# Mutating a minibinder against Dictyostelium profilin-2

The starting design was a helical minibinder of 68 residues, modelled with its first and fourth helices lying against profilin-2, an actin-binding protein from Dictyostelium discoideum.

Target sequence: MTWQAYVDNNLLGAGFASAALLGAADGSVWAHSAGFNVAEGKAITALFQKDGAAFATGIHVAGKKYMAIKSDTRSAYGKLGAGGVVCVKTLTCIIVAVYDDKLQPGAAANIAEKLADYLIDNNC

Starting binder: DNFPNSEHERIYRLFGEAMIEFLKEKGKKKLAALAKKSPDFDEVLKDDELQEKFSKFFEKYLKKAESQ

In silico complex, binder last:
């Protein structure tokens, strides 16, 4: 299974508008949906260094700023209008997934957290 | 015990509740009434100063909810 397959099947296939997987160590982009270019990888990795980090800075993804709703060492959720972003850190990577009004925020969070659990269970 | 899924849904509910309370405390009763009928926080999210104040308010709101 390639990293791109997780983006395409588990995230886009579940209803996210855009998604990427970043390396947890350096924020480098391992895979991304078409046209979704995450330049903020280092800042995104910094969000997971301590609880509450995202409340201080917001969550910046692909040139947009999301208002932080959740911020701890595993999860950072942000809102922007009817949509938002869900960022979840595993052992080796960070899920970054953007949803719009076609996916309920709670459902978006559940999908991303379930994928993170699966990756962690497989030592990722 | 909260499962990860129930915690995720709860945090979005708390966000909506906290926004209504925050807007009322700031004297924005019309905006609070709109948000209750049709949760659309675009007007709050457009104003950078209001957004920053709400972020601090919500972080404290979450801590109070966790202590219960």
């Amino acid at each position: 299974m390639t990293w791109q397959a997780y983006v395409d099947n588990n995230l886009l296939g579940a209803g996210f508008a855009s998604a990427a997987l970043l390396g947890a160590a350096d924020g480098s982009v391992w895979a991304h949906s078409a046209g979704f270019n995450v330049a903020e990888g280092k800042a995104i990795t910094a969000l997971f260094q301590k609880d509450g980090a995202a409340f201080a800075t917001g969550i910046h993804v692909a040139g947009k700023k999301y208002m932080a709703i959740k911020s701890d060492t595993r999860s950072a959720y942000g809102k922007l209008g009817a949509g938002g972003v869900v960022c979840v850190k595993t052992l080796t990577c960070i899920i970054v997934a953007v949803y719009d009004d076609k996916l309920q925020p709670g459902a978006a969070a559940n999908i991303a957290e379930k994928l993170a659990d699966y990756l962690i269970d497989n030592n990722c | 015990d909260n499962f990860p899924n129930s915690e995720h849904e709860r945090i979005y509910r708390l966000f909506g509740e906290a926004m209504i309370e925050f807007l009322k405390e700031k004297g924005k009763k019309k905006l609070a009434a709109l948000a209750k009928k049709s949760p659309d926080f675009d007007e709050v999210l457009k104003d950078d100063e209001l957004q920053e104040k709400f972020s601090k308010f919500f972080e404290k709101y979450l801590k109070k909810a966790e202590s219960q």

Binder helix 1 laid I11, Y12 and F15 across a strand surface made of target M67, I69, K70, Y77 and K79. Binder H8 hydrogen-bonded to target Y77 and leaned on the target helix carrying A109, N110 and E113. From the binder's later helices, L45, Q51 and F54 gathered around target M67, while F58 met target I69 and E59 met target F55.

All structures and binding outcomes here were computed, and none was checked by experiment.

## 1. N5S/Q51A

The first candidate, N5S/Q51A, left predicted binding about the same. Both side chains got shorter: binder position 5 let go of target N110, and position 51 only grazed target M67. Binder S6 picked up a hydrogen bond to target N110 and binder S55 settled against target M67, which may have compensated.

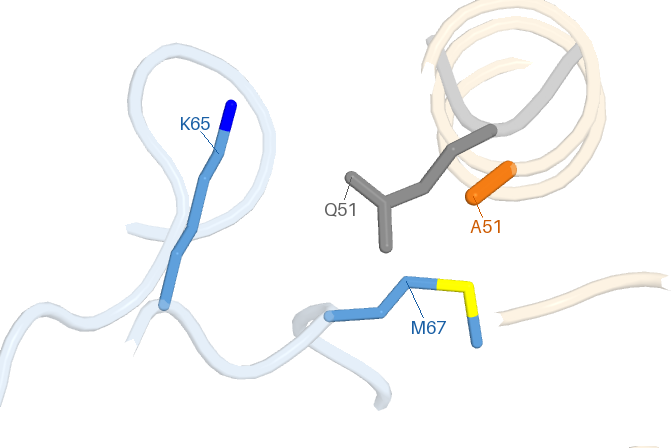
Binder Q51A beside target K65 and M67, with the old side chain in gray, the new one in orange and target residues in blue. Only one of the repeated predictions is pictured each time, with dashes for its possible hydrogen bonds; the text counts only contacts that most of the models share.

## 2. F15V/S55L

Predicted binding was weaker with F15V/S55L. Binder F15 had covered target M67, I69 and K79, whereas binder S55 hardly reached the target. The mutant could not be placed reliably, so there were no new contacts to inspect. Valine probably could not fill the space of the aromatic ring, though the leucine may have contributed too.

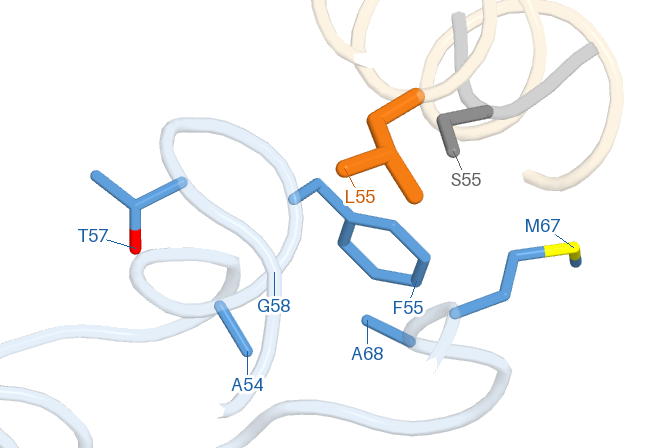
Binder S55L among target residues including F55, M67 and A68.

## 3. H8L/Y12W

H8L/Y12W also weakened predicted binding, and the model found no convincing arrangement for the pair. Leucine could not reproduce the hydrogen bond from binder H8 to target Y77, and tryptophan may have been too bulky for the tyrosine's place among target I69, Y77 and P105. Neither mutation was tested alone.

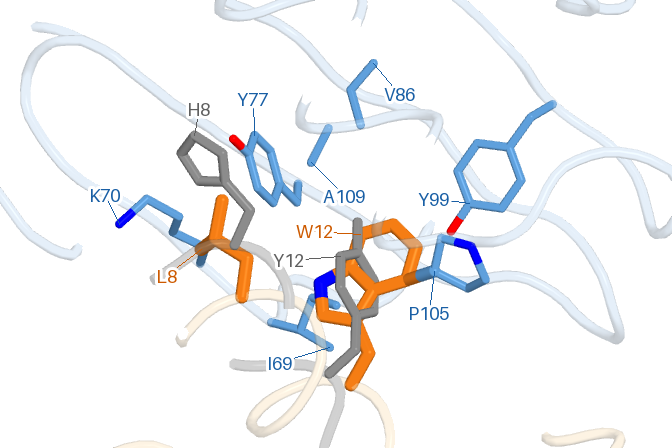
Binder H8L and Y12W with target residues including I69, Y77, Y99 and P105.

## 4. F41D

With F41D, predicted binding was essentially unchanged. This binder loop position made no lasting target contact as either phenylalanine or aspartate, which likely explained its tolerance of such different chemistry. A salt bridge appeared between binder E7 and target K70, but the starting design remained the current lead.

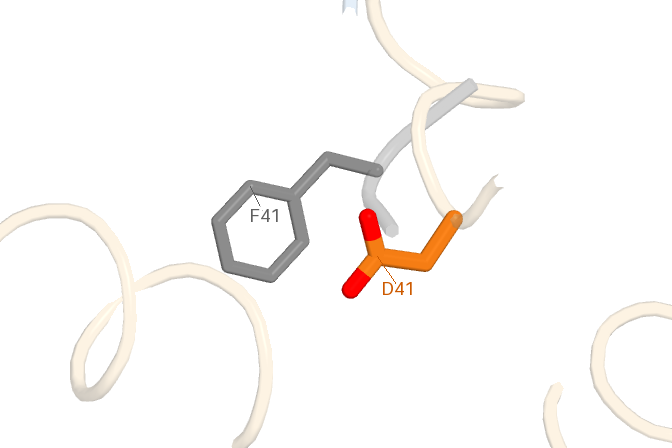
Binder F41D, with no target residue near enough to be drawn.

## 5. L45N

L45N, in binder helix 3, gave stronger predicted binding and became the current lead. The leucine had touched target M67 and L80, and the asparagine kept only L80. Around it, binder V44 took up contact with target M67 as binder F54 lost it, binder D40 hydrogen-bonded to the backbone of target A82, and binder F58 reached target F55. The benefit plausibly came from this resettling, with a small polar residue sitting comfortably beside the target loop.

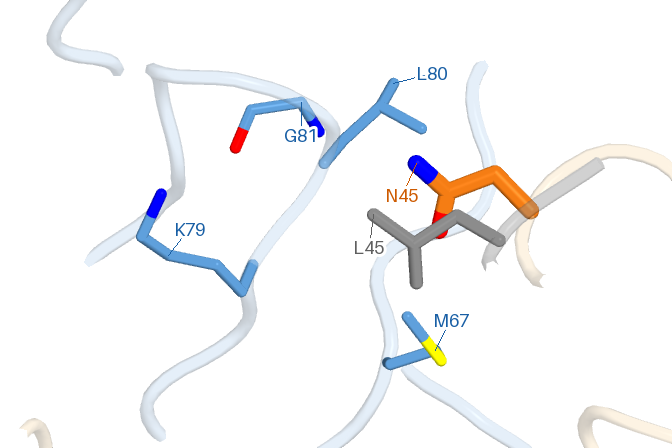
Binder L45N next to target M67, K79, L80 and G81.

## 6. D40N/E59A

Adding D40N/E59A to the new lead made predicted binding weaker. Binder N40 preserved the aspartate's contacts, including the hydrogen bond to the backbone of target A82. Binder A59, however, nearly lost target F55, against which the longer glutamate had rested. That loss was the more visible explanation, although removing the charge at position 40 could also have mattered.

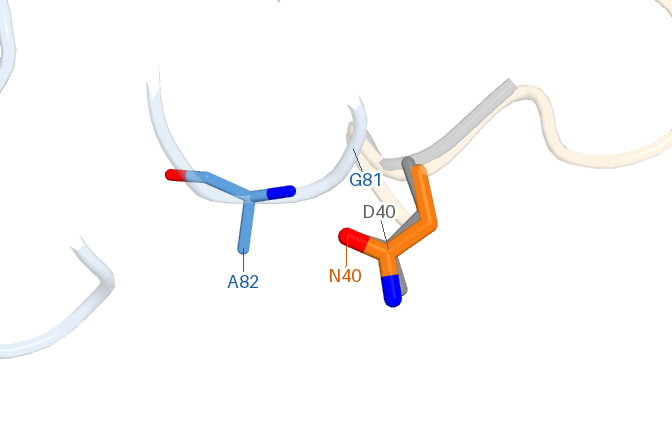
Binder D40N beside target G81 and A82.

## 7. H8M/S55Y

The H8M/S55Y candidate came out weaker in predicted binding. Binder M8 lay against target Y77 and A109 but gave up the histidine's hydrogen bond. Binder Y55 gained contacts with target F55 and M67 and a hydrogen bond to the backbone of target A68. Yet the whole binder shifted, and its I11 came away from target I69 and K70. The large tyrosine may have won local contacts at the expense of helix 1.

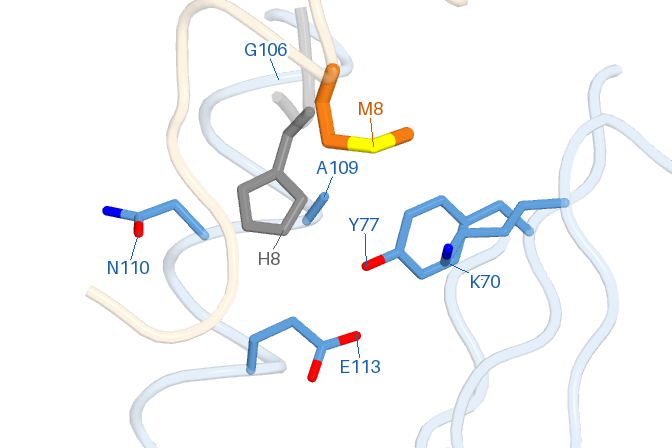
Binder H8M near target residues including Y77, A109, N110 and E113.

## 8. Y12A

Y12A made predicted binding far weaker. The binder's tyrosine had bridged target strand residues I69, Y77 and K79 and target helix residues P105 and G106. With only a methyl group left there, no dependable complex emerged. As a single mutation, this was good evidence that the ring anchored the modelled interface.

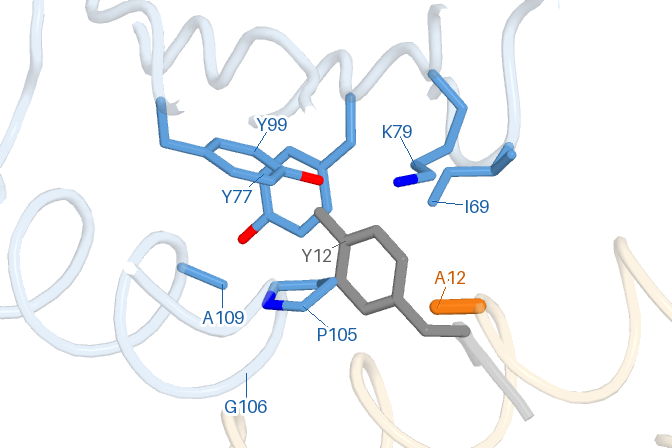
Binder Y12A surrounded by target residues including I69, Y77, K79 and P105.

## 9. F58L

Predicted binding weakened with F58L in binder helix 4. Leucine still touched target F55 and I69, so the identity of its partners did not explain the result. A broad aromatic face may simply have covered that hydrophobic patch better. New salt bridges, from binder E7 to target K70 and binder D40 to target K79, did not rescue the candidate.

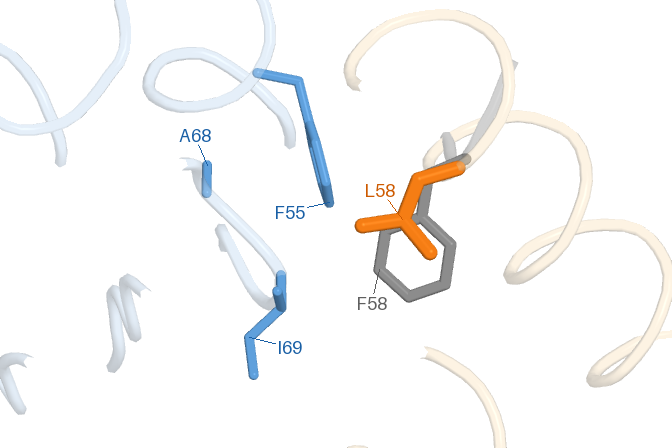
Binder F58L against target F55, A68 and I69.

## 10. F3P/N45I

F3P/N45I produced weaker predicted binding. Binder position 3 only brushed target N110 before and after, while I45 lost the asparagine's contact with target L80. Binder F15 also parted from target K79, and binder M19 from target M67. The branched isoleucine may have seated helix 3 poorly, but an effect of proline on the start of helix 1 could not be excluded.

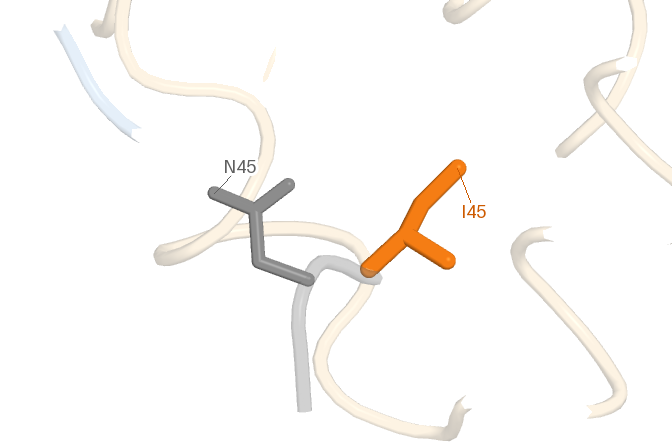
Binder N45I, with the old binder overlaid on the new pose and no target residue close enough to be drawn.

## 11. E9N

E9N made no appreciable difference to predicted binding. Both side chains merely skimmed target G106, suggesting that this binder position contributed little. Hydrogen bonds appeared elsewhere, including one from binder Q51 to target K65, but the current lead still carried L45N alone.

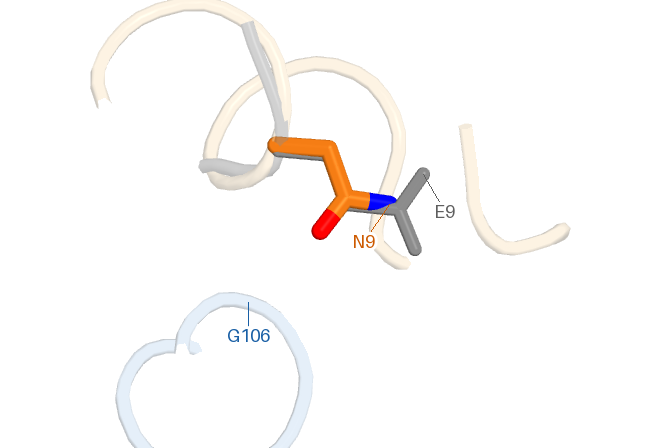
Binder E9N near target G106.

## 12. S55Q/E59R

Predicted binding was stronger with S55Q/E59R, and both mutations joined L45N in the current lead. Where serine had scarcely reached the target, binder Q55 lay against target M67 and A68 and hydrogen-bonded to the latter's backbone. Binder R59 kept the contact with target F55 and extended to target G52, and binder F54 returned to target M67.

Long, flexible polar side chains seemed to suit this stretch, offering both reach and aliphatic surface. Tyrosine had made a hydrogen bond to the same backbone in candidate 7, so that bond alone was no guarantee, and the credit here belonged to the pair.

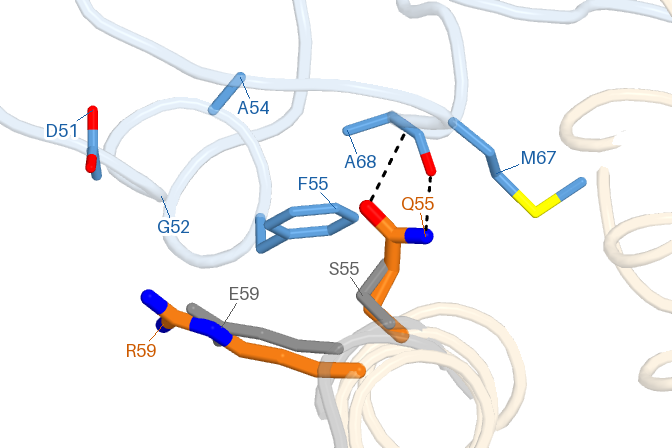
Binder S55Q and E59R with target residues including G52, F55, M67 and A68.

## 13. A35I/Q55N

After A35I/Q55N, predicted binding stayed about level, and neither mutation was kept. Position 35, in binder helix 2, had no stable target contact either way. The shorter N55 left target M67 and A68 and instead rested on target F55, hydrogen-bonding to its backbone. One backbone partner apparently substituted for another.

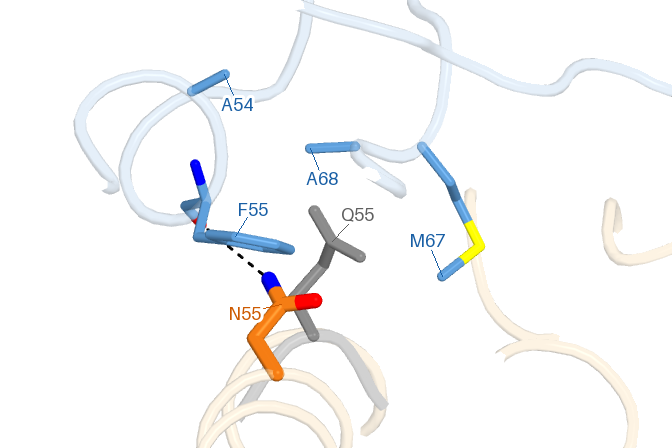
Binder Q55N beside target A54, F55, M67 and A68.

## 14. H8M/I11R

H8M/I11R made predicted binding far stronger, and this candidate became the current lead. Binder H8 had been lying against target A109, N110 and E113; methionine kept A109 and reached target Y77, P105 and G106, a largely nonpolar surface suited to its flexible chain. Binder R11 retained the isoleucine's contacts with target I69 and K70 and added a hydrogen bond to the I69 backbone. Meanwhile, binder P4 took over the histidine's former partners.

H8M had also been part of the weaker candidate 7, where position 11 lost its hold. Arginine may have secured helix 1 so that methionine could fit, but their separate contributions were not established.

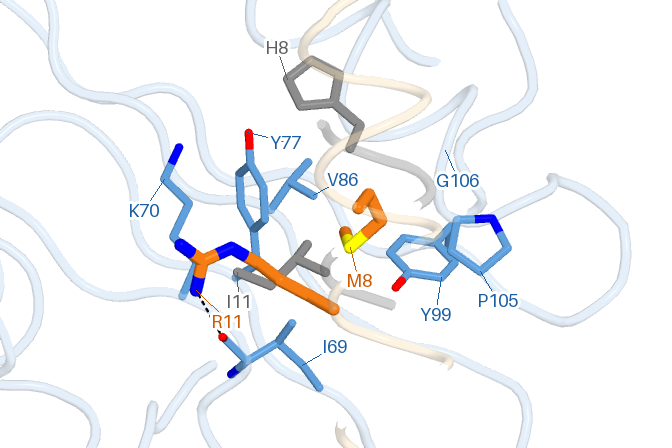
Binder H8M and I11R among target residues including I69, K70, Y77 and P105.

## 15. Y12I/F41D

Y12I/F41D led to weaker predicted binding. Binder I12 still touched target I69 and P105, but lost the tyrosine's contact with target K79 and its hydrogen bond to target Y99. Binder D41 had no persistent target contact. Because F41D had been neutral alone, albeit in the starting design, losing the tyrosine was the likelier cause.

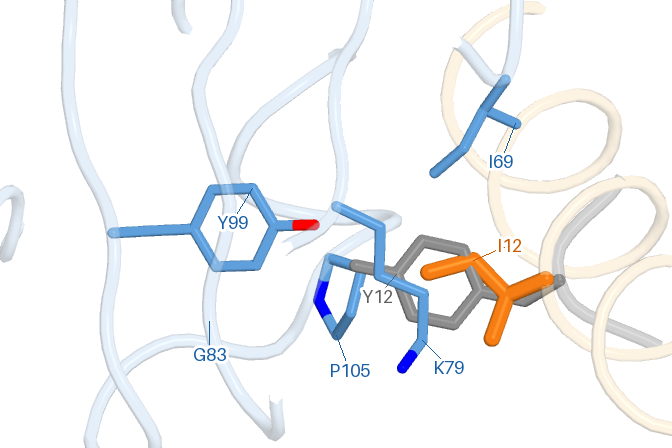
Binder Y12I with target I69, K79, G83, Y99 and P105.

## The best design and what the target wanted

Candidate 14 was the best overall, carrying H8M/I11R/L45N/S55Q/E59R. Its interface was modelled with confidence, and its predicted binding was far stronger than that of the starting design.

Final binder: DNFPNSEMERRYRLFGEAMIEFLKEKGKKKLAALAKKSPDFDEVNKDDELQEKFQKFFRKYLKKAESQ

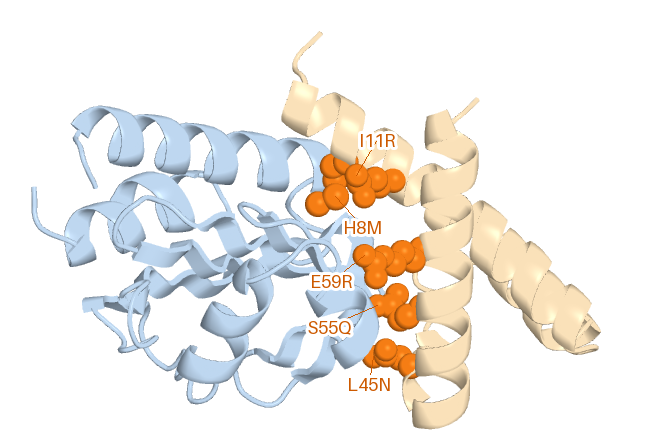
The whole final complex, with the target in pale blue, the binder in pale orange and side chains that differ from the start as orange spheres.

The predictions favored an aromatic core on the binder: Y12 between target I69, K79 and P105, with a hydrogen bond to target Y99, and F58 over target F55 and I69. Binder F15, spanning target M67, I69 and K79, probably belonged to that core too.

Around it, they favored side chains that could both pack and hydrogen-bond to exposed target backbone. In the final model, binder R11 bonded to target I69, binder Q55 to target A68 and binder R59 to target D51, while asparagine at 55 did about as well as glutamine. Methionine at binder position 8 was favored in company with R11, and asparagine was preferred to leucine at 45, beside target L80.

The changes to avoid, by these predictions, were shrinking the core aromatics and, less certainly because they came in pairs, tryptophan at binder position 12, isoleucine at 45, leucine or tyrosine at 55 and alanine at 59. The mutations tried at binder positions 5, 9, 35, 41 and 51 offered no predicted gain.